# A nanobody against a DUF6932 family protein

A tyrosine projected from a helix of the target, a DUF6932 family protein from Rhodobacterales, into a cluster of side chains on the starting nanobody. The structures and binding effects described here were all computed, and none was measured.

Target sequence: MIRIKFDYAPILAPGRHNVSKSEFTRLFVTGRGPRRLELNFSLHKLMLELEALGILCEVWVNGSFACEKQSPSDVDVVVVVWHEVFVSLSNAAKDFLYTLQVPEEKYDGCIDAFLCVEYPKDHELYEYDNPEDWAQTFGSENSDEWLKGFAVLEIGTQS

Starting nanobody: QVQLVETGGGLVQAGGSLRLSCVASGGTFVPFEVGWFRQAPGKERDFVAGIYIFEDYTYYQDSVKGRFTISRDNAKNTVYLQMNSLKPEDTAVYYCKAVVKDLDGKDRRSRVWGRGTLVTVSS

Computed backbone of the complex, before any changes:
Amino acid sequence: MIRIKFDYAPILAPGRHNVSKSEFTRLFVTGRGPRRLELNFSLHKLMLELEALGILCEVWVNGSFACEKQSPSDVDVVVVVWHEVFVSLSNAAKDFLYTLQVPEEKYDGCIDAFLCVEYPKDHELYEYDNPEDWAQTFGSENSDEWLKGFAVLEIGTQS
Amino acid sequence: QVQLVETGGGLVQAGGSLRLSCVASGGTFVPFEVGWFRQAPGKERDFVAGIYIFEDYTYYQDSVKGRFTISRDNAKNTVYLQMNSLKPEDTAVYYCKAVVKDLDGKDRRSRVWGRGTLVTVSS
Repeated sequence: MIRIKFDYAPILAPGRHNVSKSEFTRLFVTGRGPRRLELNFSLHKLMLELEALGILCEVWVNGSFACEKQSPSDVDVVVVVWHEVFVSLSNAAKDFLYTLQVPEEKYDGCIDAFLCVEYPKDHELYEYDNPEDWAQTFGSENSDEWLKGFAVLEIGTQS
Repeated sequence: QVQLVETGGGLVQAGGSLRLSCVASGGTFVPFEVGWFRQAPGKERDFVAGIYIFEDYTYYQDSVKGRFTISRDNAKNTVYLQMNSLKPEDTAVYYCKAVVKDLDGKDRRSRVWGRGTLVTVSS
């Protein structure tokens, strides 16, 4: 069977990479073509909305955007929110987080987002939704032949 | 492979009620979020209501708040949309959509749509 999709070389070494917004732009956007500029604009809108709603979280970026693909179709994102932060959020913030997973109407389809609520390891829901599963998923290509890094942008920390 | 089937659509007079069901089946999976959407003829598909399964948190489009209620029965892998005080403008094909984790494969998250059920509200 002929493969429909090729794996692309990762931009980051395997593992988690905390980056600033300026480092993110330098690594993934600058000099990499107009599609990445367009996608980065949508990612910036997502981050501004998270900040405006007071959502302390991490935005994890993976997929072809985190690889050497010149014109990715979207940015694969997980918004990771600590359980204690999540339970304290306003209804407006919770509503926004739940609507992230229906991307057809948000950001013109540029952002493919999921929500991960980070439960403590001894919490009954830990085995169903946790950042370690996401890190393992983000650390592999479609063929599972690659280990790769993913970028982490912190939202709502000190400024 | 997870499949969603909507039931409960039909013809109803304005002011009436219907309850839609979205039943999930197929394989071993974990559902995270289920949402209801609707598409009227010639219009784009619109969000109606959603529920995050584990937090039992619900949210609604403004036009249906107070009239529609989303709920779940985990024992039956079913999500309901109770639609009260129906208006002709609620006429649409209603779809459910779920965000699931397929436990039989690579444990990847994906989105699954149902095939839709028609709701017609006559004046």

Numbering ran sequentially along each chain, without an antibody scheme. The tyrosine was target Y98, and binder E33, Y52, Y57 and Y59 surrounded it. Nearby, the binder's CDR3 loop met target F114, W134 and several aspartates. Each step made substitutions in the working design, the best nanobody so far.

## CDR2 and CDR3 on the helix and its neighbours

Step 1 combined Y59F and V99H. In CDR2, Y59 had touched target Y98 and T99 and hydrogen-bonded to the Y98 backbone, while V99 in CDR3 lay against target Q101 and F114. Predicted affinity was about the same, so the starting design stayed. F59, lacking a hydroxyl, kept only target T99, and H99 met target F114 and W134, perhaps balancing the loss.

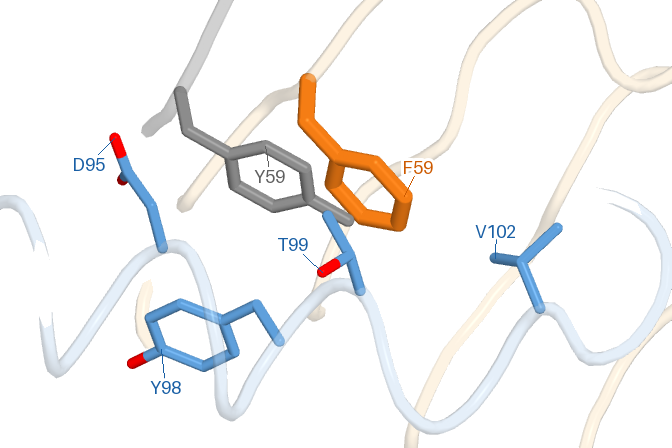
Y59F near target Y98 and T99, with the old side chain gray, the new one orange and target residues blue. Here and below, any dashes link polar atoms that lie close in one sampled model; the text counts only contacts that most of the models share.

Step 2 made V30D, F54S and Y59R, whose old side chains had contacted target Y128, L125 and the Y98–T99 pair, respectively. Predicted affinity hardly moved, and none was kept. D30 only grazed target Y128, S54 hydrogen-bonded to Y119, and R59 rested on D95. New polar contacts may have offset lost packing.

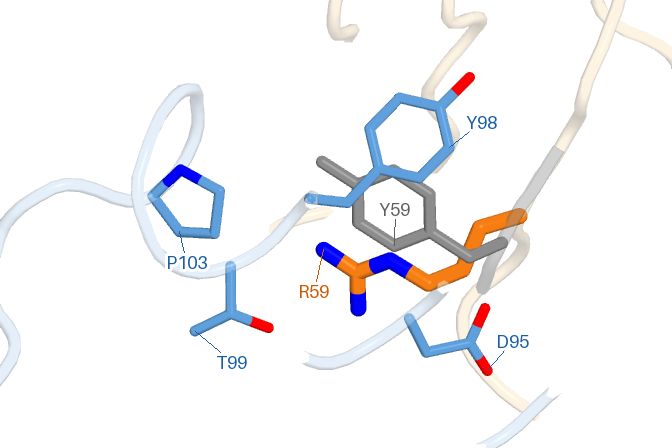
Y59R near target D95, Y98 and T99.

Step 3 paired F54P with K101R. F54 had leaned on target L125, and K101 had formed a salt bridge with target D133. Predicted affinity was higher, and this became the working design. R101 preserved the bridge, P54 met target Y128, and the backbone of binder P31 hydrogen-bonded to that tyrosine. Proline may have steadied CDR2, though neither substitution was tested alone.

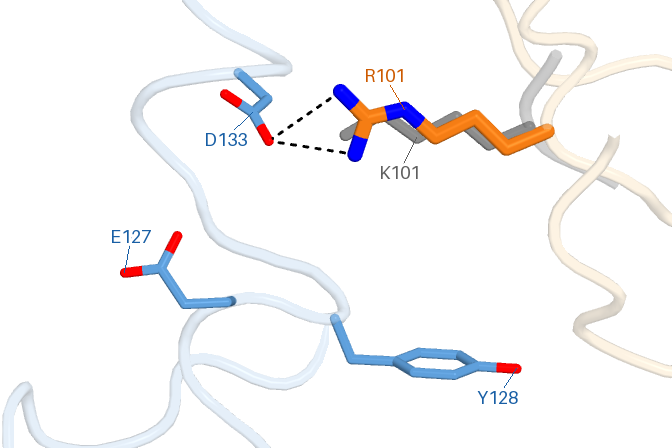
K101R near target E127, Y128 and D133.

Step 4 introduced P31V, I53T and V99F. P31 had bonded to target Y128, I53 had brushed it, and V99 had touched target Q101 and F114. The variant was dropped with far lower predicted affinity. V31 and T53 made no lasting contact, F99 added target W134, and binder P54 left Y128. Losing proline or adding bulk may have displaced the loops.

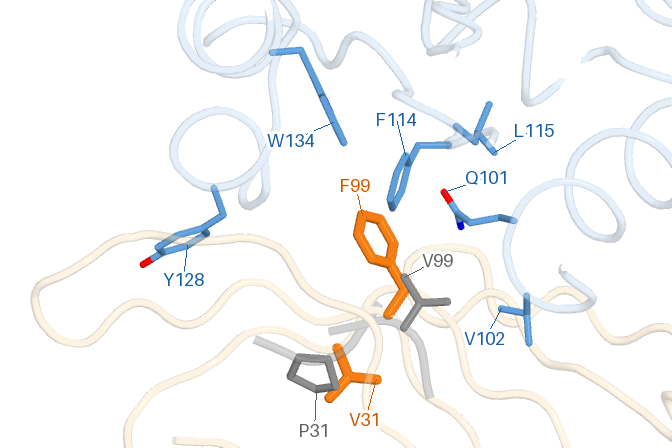
V99F and P31V near target Q101, F114, Y128 and W134.

## Around target Y98, Q101 and Y128

Step 5 tried E33Q and E55D. E33, in CDR1, had touched target Y98 and V102 and hydrogen-bonded to Q101; E55 had bonded to target Y119. Predicted affinity fell sharply, and the pair was set aside. Q33 kept the Q101 bond and both new residues bonded to target Y98, but binder P31 and R109 lost hydrogen bonds, a possible indirect cost.

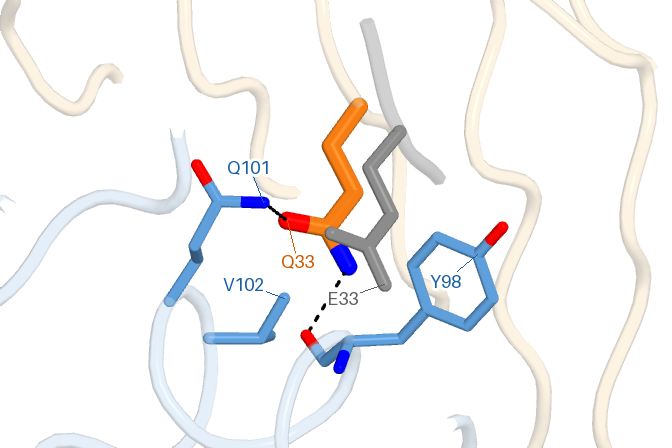
E33Q near target Y98, Q101 and V102.

In step 6, F32Y and P54L replaced two residues resting on target Y128, with F32 also reaching D129. Predicted affinity was lower, so neither stayed. Y32 bonded to the target Y128 backbone and L54 spanned L125 and Y128, but binder P31 lost its bond. The extra contacts may not have repaid a more flexible CDR2.

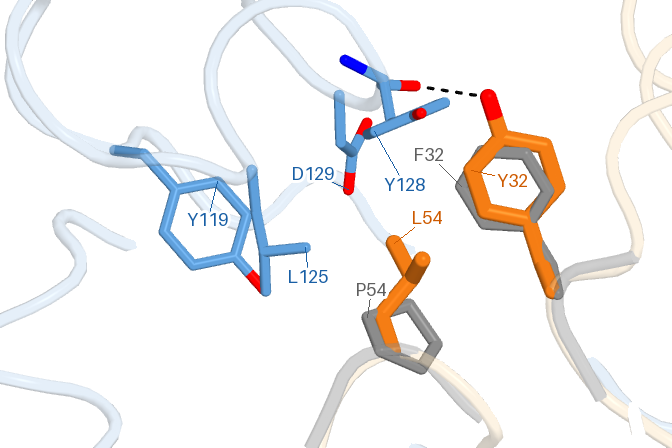
P54L and F32Y near target L125, Y128 and D129.

Step 7 brought together F32Y, Y59F and V99P. The old residues had covered target Y128 and D129, Y98 and T99, and Q101 and F114, respectively. Far lower predicted affinity ruled the set out. Y32 lost target Y128, P99 lost Q101, and F59 held its contacts, while binder E33 lost its Q101 bond. Proline, having no backbone NH, may have distorted the base of CDR3.

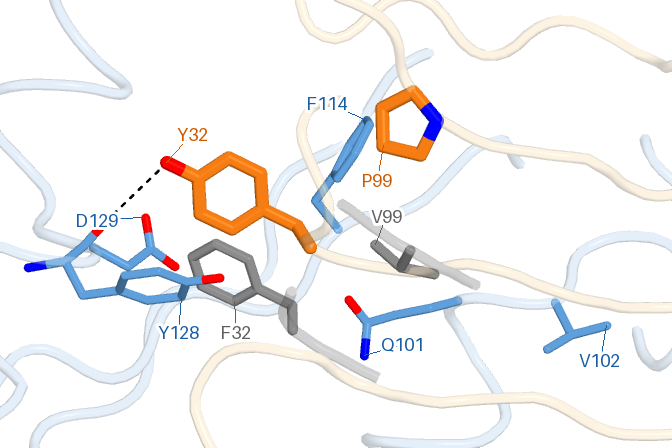
F32Y and V99P near target Q101, F114, Y128 and D129.

Step 8 made E33W, Y57F and R111F. E33 had bonded to target Q101, and Y57 to target N91 and D95. R111 had paired with target D112 and bonded to the Q101 and A113 backbones. Predicted affinity was far lower, and the variant was discarded. It could not be placed reliably on the target, plausibly because three sets of polar anchors were removed together.

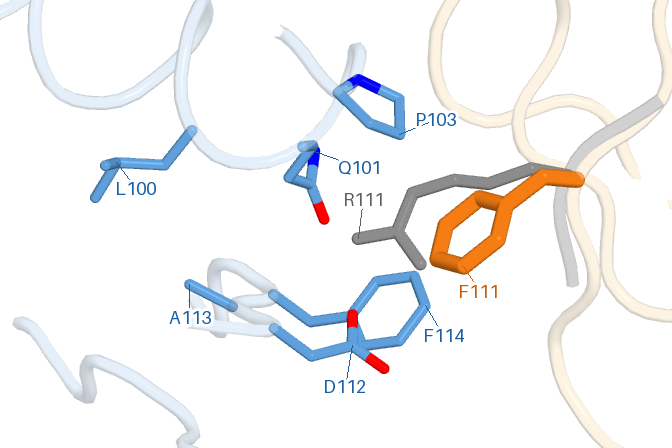
R111F, overlaid on the earlier design's pose, near target Q101, D112, A113 and F114.

Step 9 used Y52D and Y57Q to replace two rings lying against target Y98. This variant too was rejected, its predicted affinity much lower. No dependable binding arrangement emerged, so new contacts were unknown. Smaller polar side chains probably could not cover the target's ring as well.

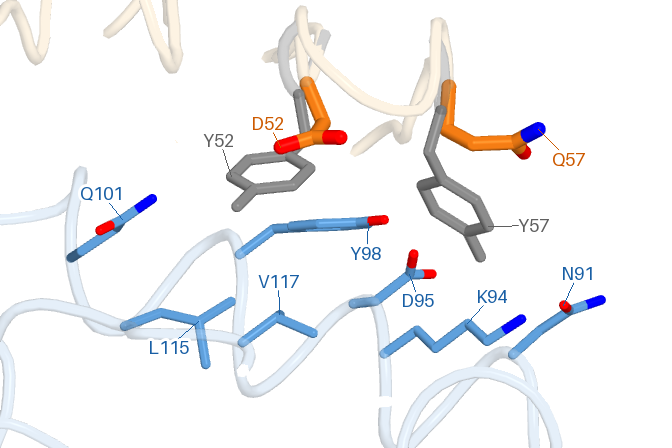
Y57Q and Y52D with target N91, K94, D95 and Y98.

Step 10 combined P31A, E33Q and P54F. Both prolines had contacted target Y128, and E33 had met target Y98, Q101 and V102. Predicted affinity dropped steeply, leaving the working design unchanged. The nanobody shifted: A31 had no stable partner, Q33 kept target Y98 and Q101, and F54 met L125. Binder Y57 left target Y98, suggesting that the disturbance spread to the helix.

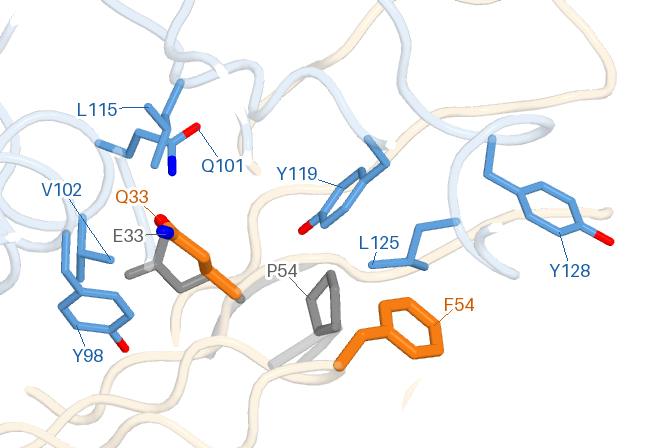
E33Q and P54F near target Y98, Q101, L125 and Y128.

## Binder position 33 and the target W134 patch

Step 11 paired E33L with R109W. Both old residues had hydrogen-bonded to target Q101, and R109 had also bonded to the L115 backbone, formed a salt bridge with D129 and touched F114 and W134. Predicted affinity was far lower, and the pair was dropped. In a shifted pose, L33 touched target Y98 and Q101, and W109 touched F114, D129 and W134. Packing apparently could not replace the polar bonds.

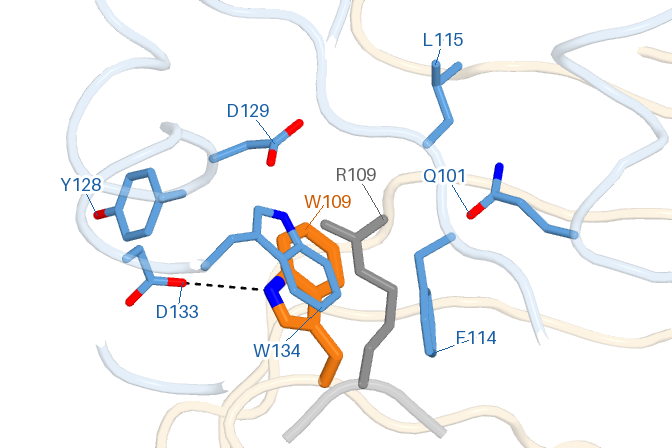
R109W near target F114, D129 and W134.

Step 12 introduced E33S, G105S and R108P. E33 had met target Y98, Q101 and V102, whereas neither CDR3 residue had a steady partner. Higher predicted affinity made this the working design. S33 kept just the Q101 bond, S105 stayed free, and P108 settled against target D133, W134 and T137. That new patch may have helped, although its contribution was not isolated.

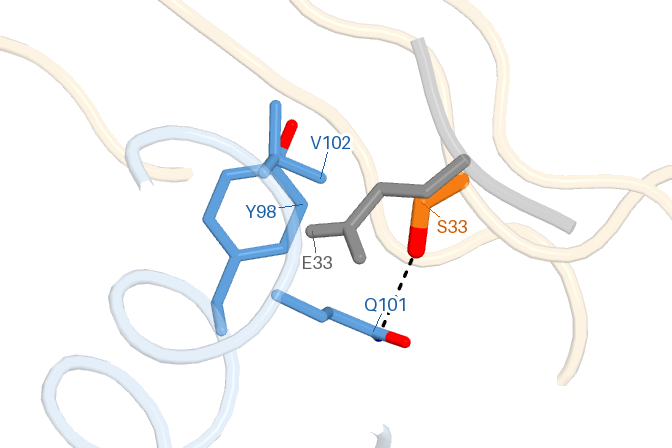
E33S near target Y98, Q101 and V102.

## The flanks at target F86 and D112

Step 13 tried I53L and E55D. I53 had no stable contact, and E55 by now bonded to target H83 and touched F86. Predicted affinity came out lower, so neither was kept. L53 remained unengaged, and the shorter D55 bonded to target Y98, which binder V34 and F47 released. That exchange may have been unfavorable here.

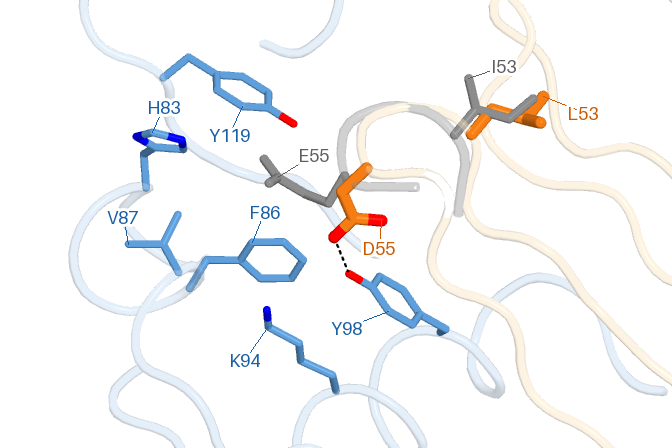
E55D and I53L near target H83, F86 and Y98.

Step 14 made G50E and R111T. G50 had skimmed target Y98, while R111 had engaged target D112, F114 and the Q101 and A113 backbones. With lower predicted affinity, the variant was set aside. The nanobody moved, E50 only grazed target V102, and T111 held nothing steadily. Threonine probably lacked the reach and charge for this site.

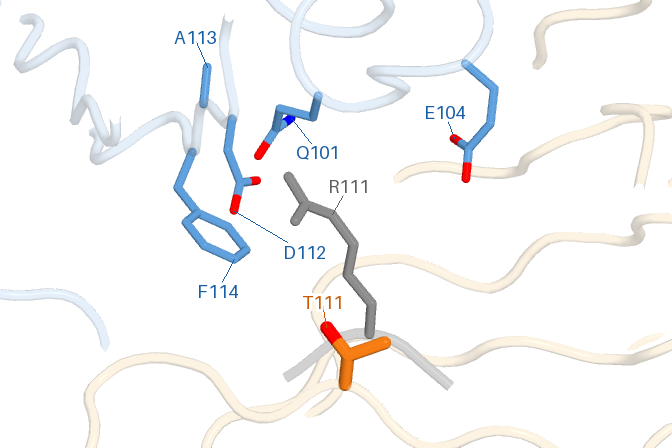
R111T near target Q101, D112, A113 and F114.

## The side chains surrounding target Y98

Step 15 combined S33Q and E55D. S33 had bonded to target Q101, and E55 had contacted target H83 and F86. Predicted affinity was higher, and both entered the working design. Q33 bonded to target Q101 and the Y98 backbone and touched V102. D55 formed a salt bridge with target K94, bonded to Y98 and touched F86. The same two residues had fared badly in step 5, so their value apparently depended on the CDR3 substitutions adopted since.

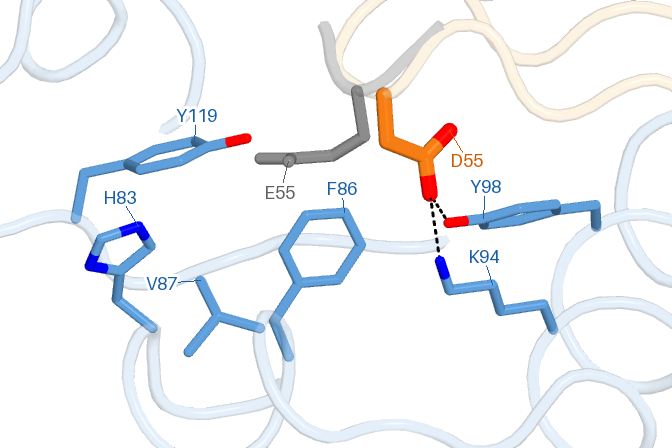
E55D near target F86, K94 and Y98.

Step 16 introduced Y59L and V99F. Y59 had touched target Y98 and T99 and bonded to the V102 backbone; V99 had rested on target F114. Predicted affinity was much lower, and both were rejected. L59 touched target D95, Y98 and T99 without the bond, and F99 added Q101. Binder F32 and Y52 lost contacts, so a large ring at 99 may have crowded the interface, as in step 4.

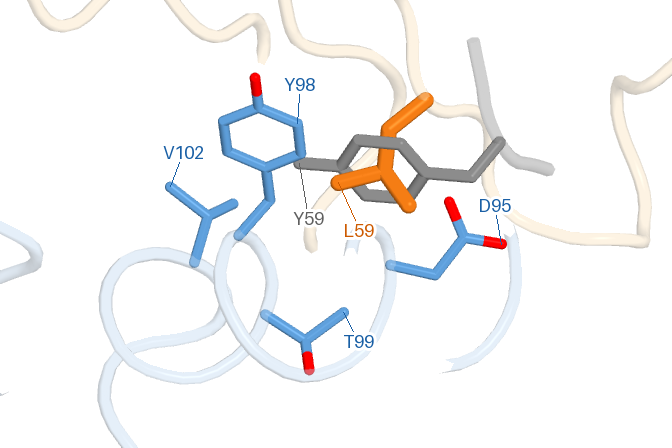
Y59L near target D95, Y98, T99 and V102.

Step 17 paired Y52F with K97R. Y52 had nestled among target F86, Y98 and L115, and K97 had formed a salt bridge with target E104. These conservative substitutions gave far lower predicted affinity and were dropped. F52 kept all three partners, but R97 bonded to the target Q101 backbone instead of E104. The lost bridge was one plausible cause.

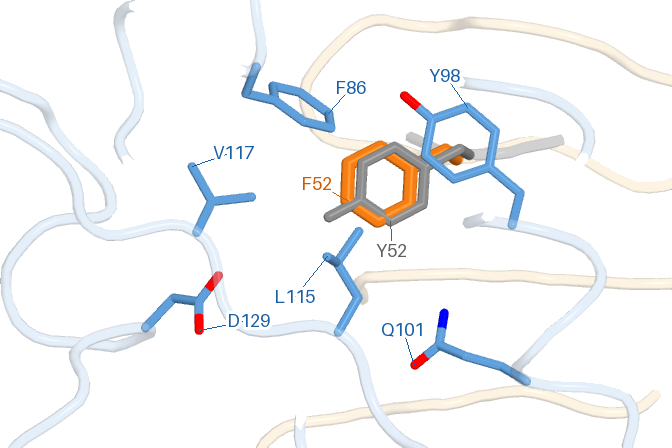
Y52F near target F86, Y98 and L115.

Step 18 made Q33R and P54S. Q33 had engaged target Y98, Q101 and V102, and P54 now lay on target L125. Predicted affinity fell far below that of the working design, which was retained. The nanobody shifted, with R33 merely brushing target Q101 and F114, and S54 meeting Y128. Arginine may have been too long to reproduce glutamine's bonds.

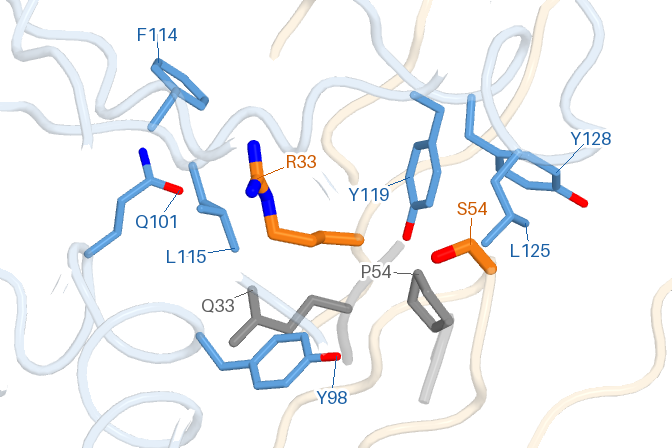
Q33R and P54S near target Y98, Q101, L125 and Y128.

## The whole interface

The best design came from step 15. It carried E33Q, F54P, E55D, K101R, G105S and R108P, and had a confidently modelled interface and far higher predicted affinity than the start.

Final nanobody: QVQLVETGGGLVQAGGSLRLSCVASGGTFVPFQVGWFRQAPGKERDFVAGIYIPDDYTYYQDSVKGRFTISRDNAKNTVYLQMNSLKPEDTAVYYCKAVVRDLDSKDPRSRVWGRGTLVTVSS

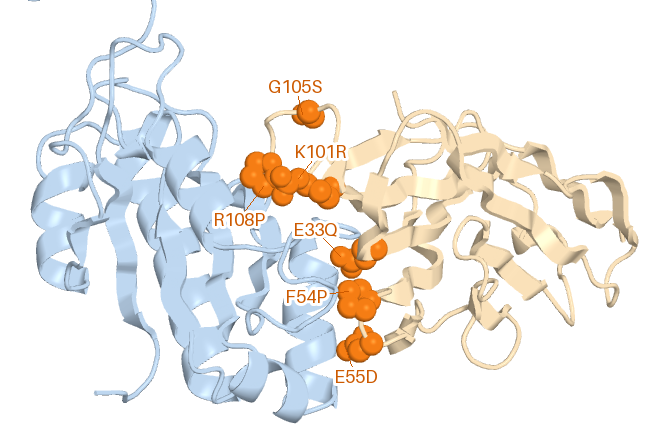
The final complex, with the target pale blue, the binder pale orange and side chains that differ from the start as orange spheres.

The predictions favored binder tyrosines at 52, 57 and 59 around target Y98, with Q33 bonding to target Q101 and D55 pairing with target K94. That last pair helped only once binder S105 and P108 were present. Binder F32 and P54 suited the target's L125–D129 loop, and P108 suited the helix around target W134. Basic side chains at binder positions 97, 101, 109 and 111 matched target E104, D133, D129 and D112, respectively.

The predictions disfavored variants that removed the CDR2 rings or P31, put phenylalanine or proline at 99, placed a hydrophobic residue or arginine at 33, or gave up the salt bridges at 97, 109 or 111. Because substitutions always came in groups, these preferences were inferences from combinations rather than verdicts on single residues.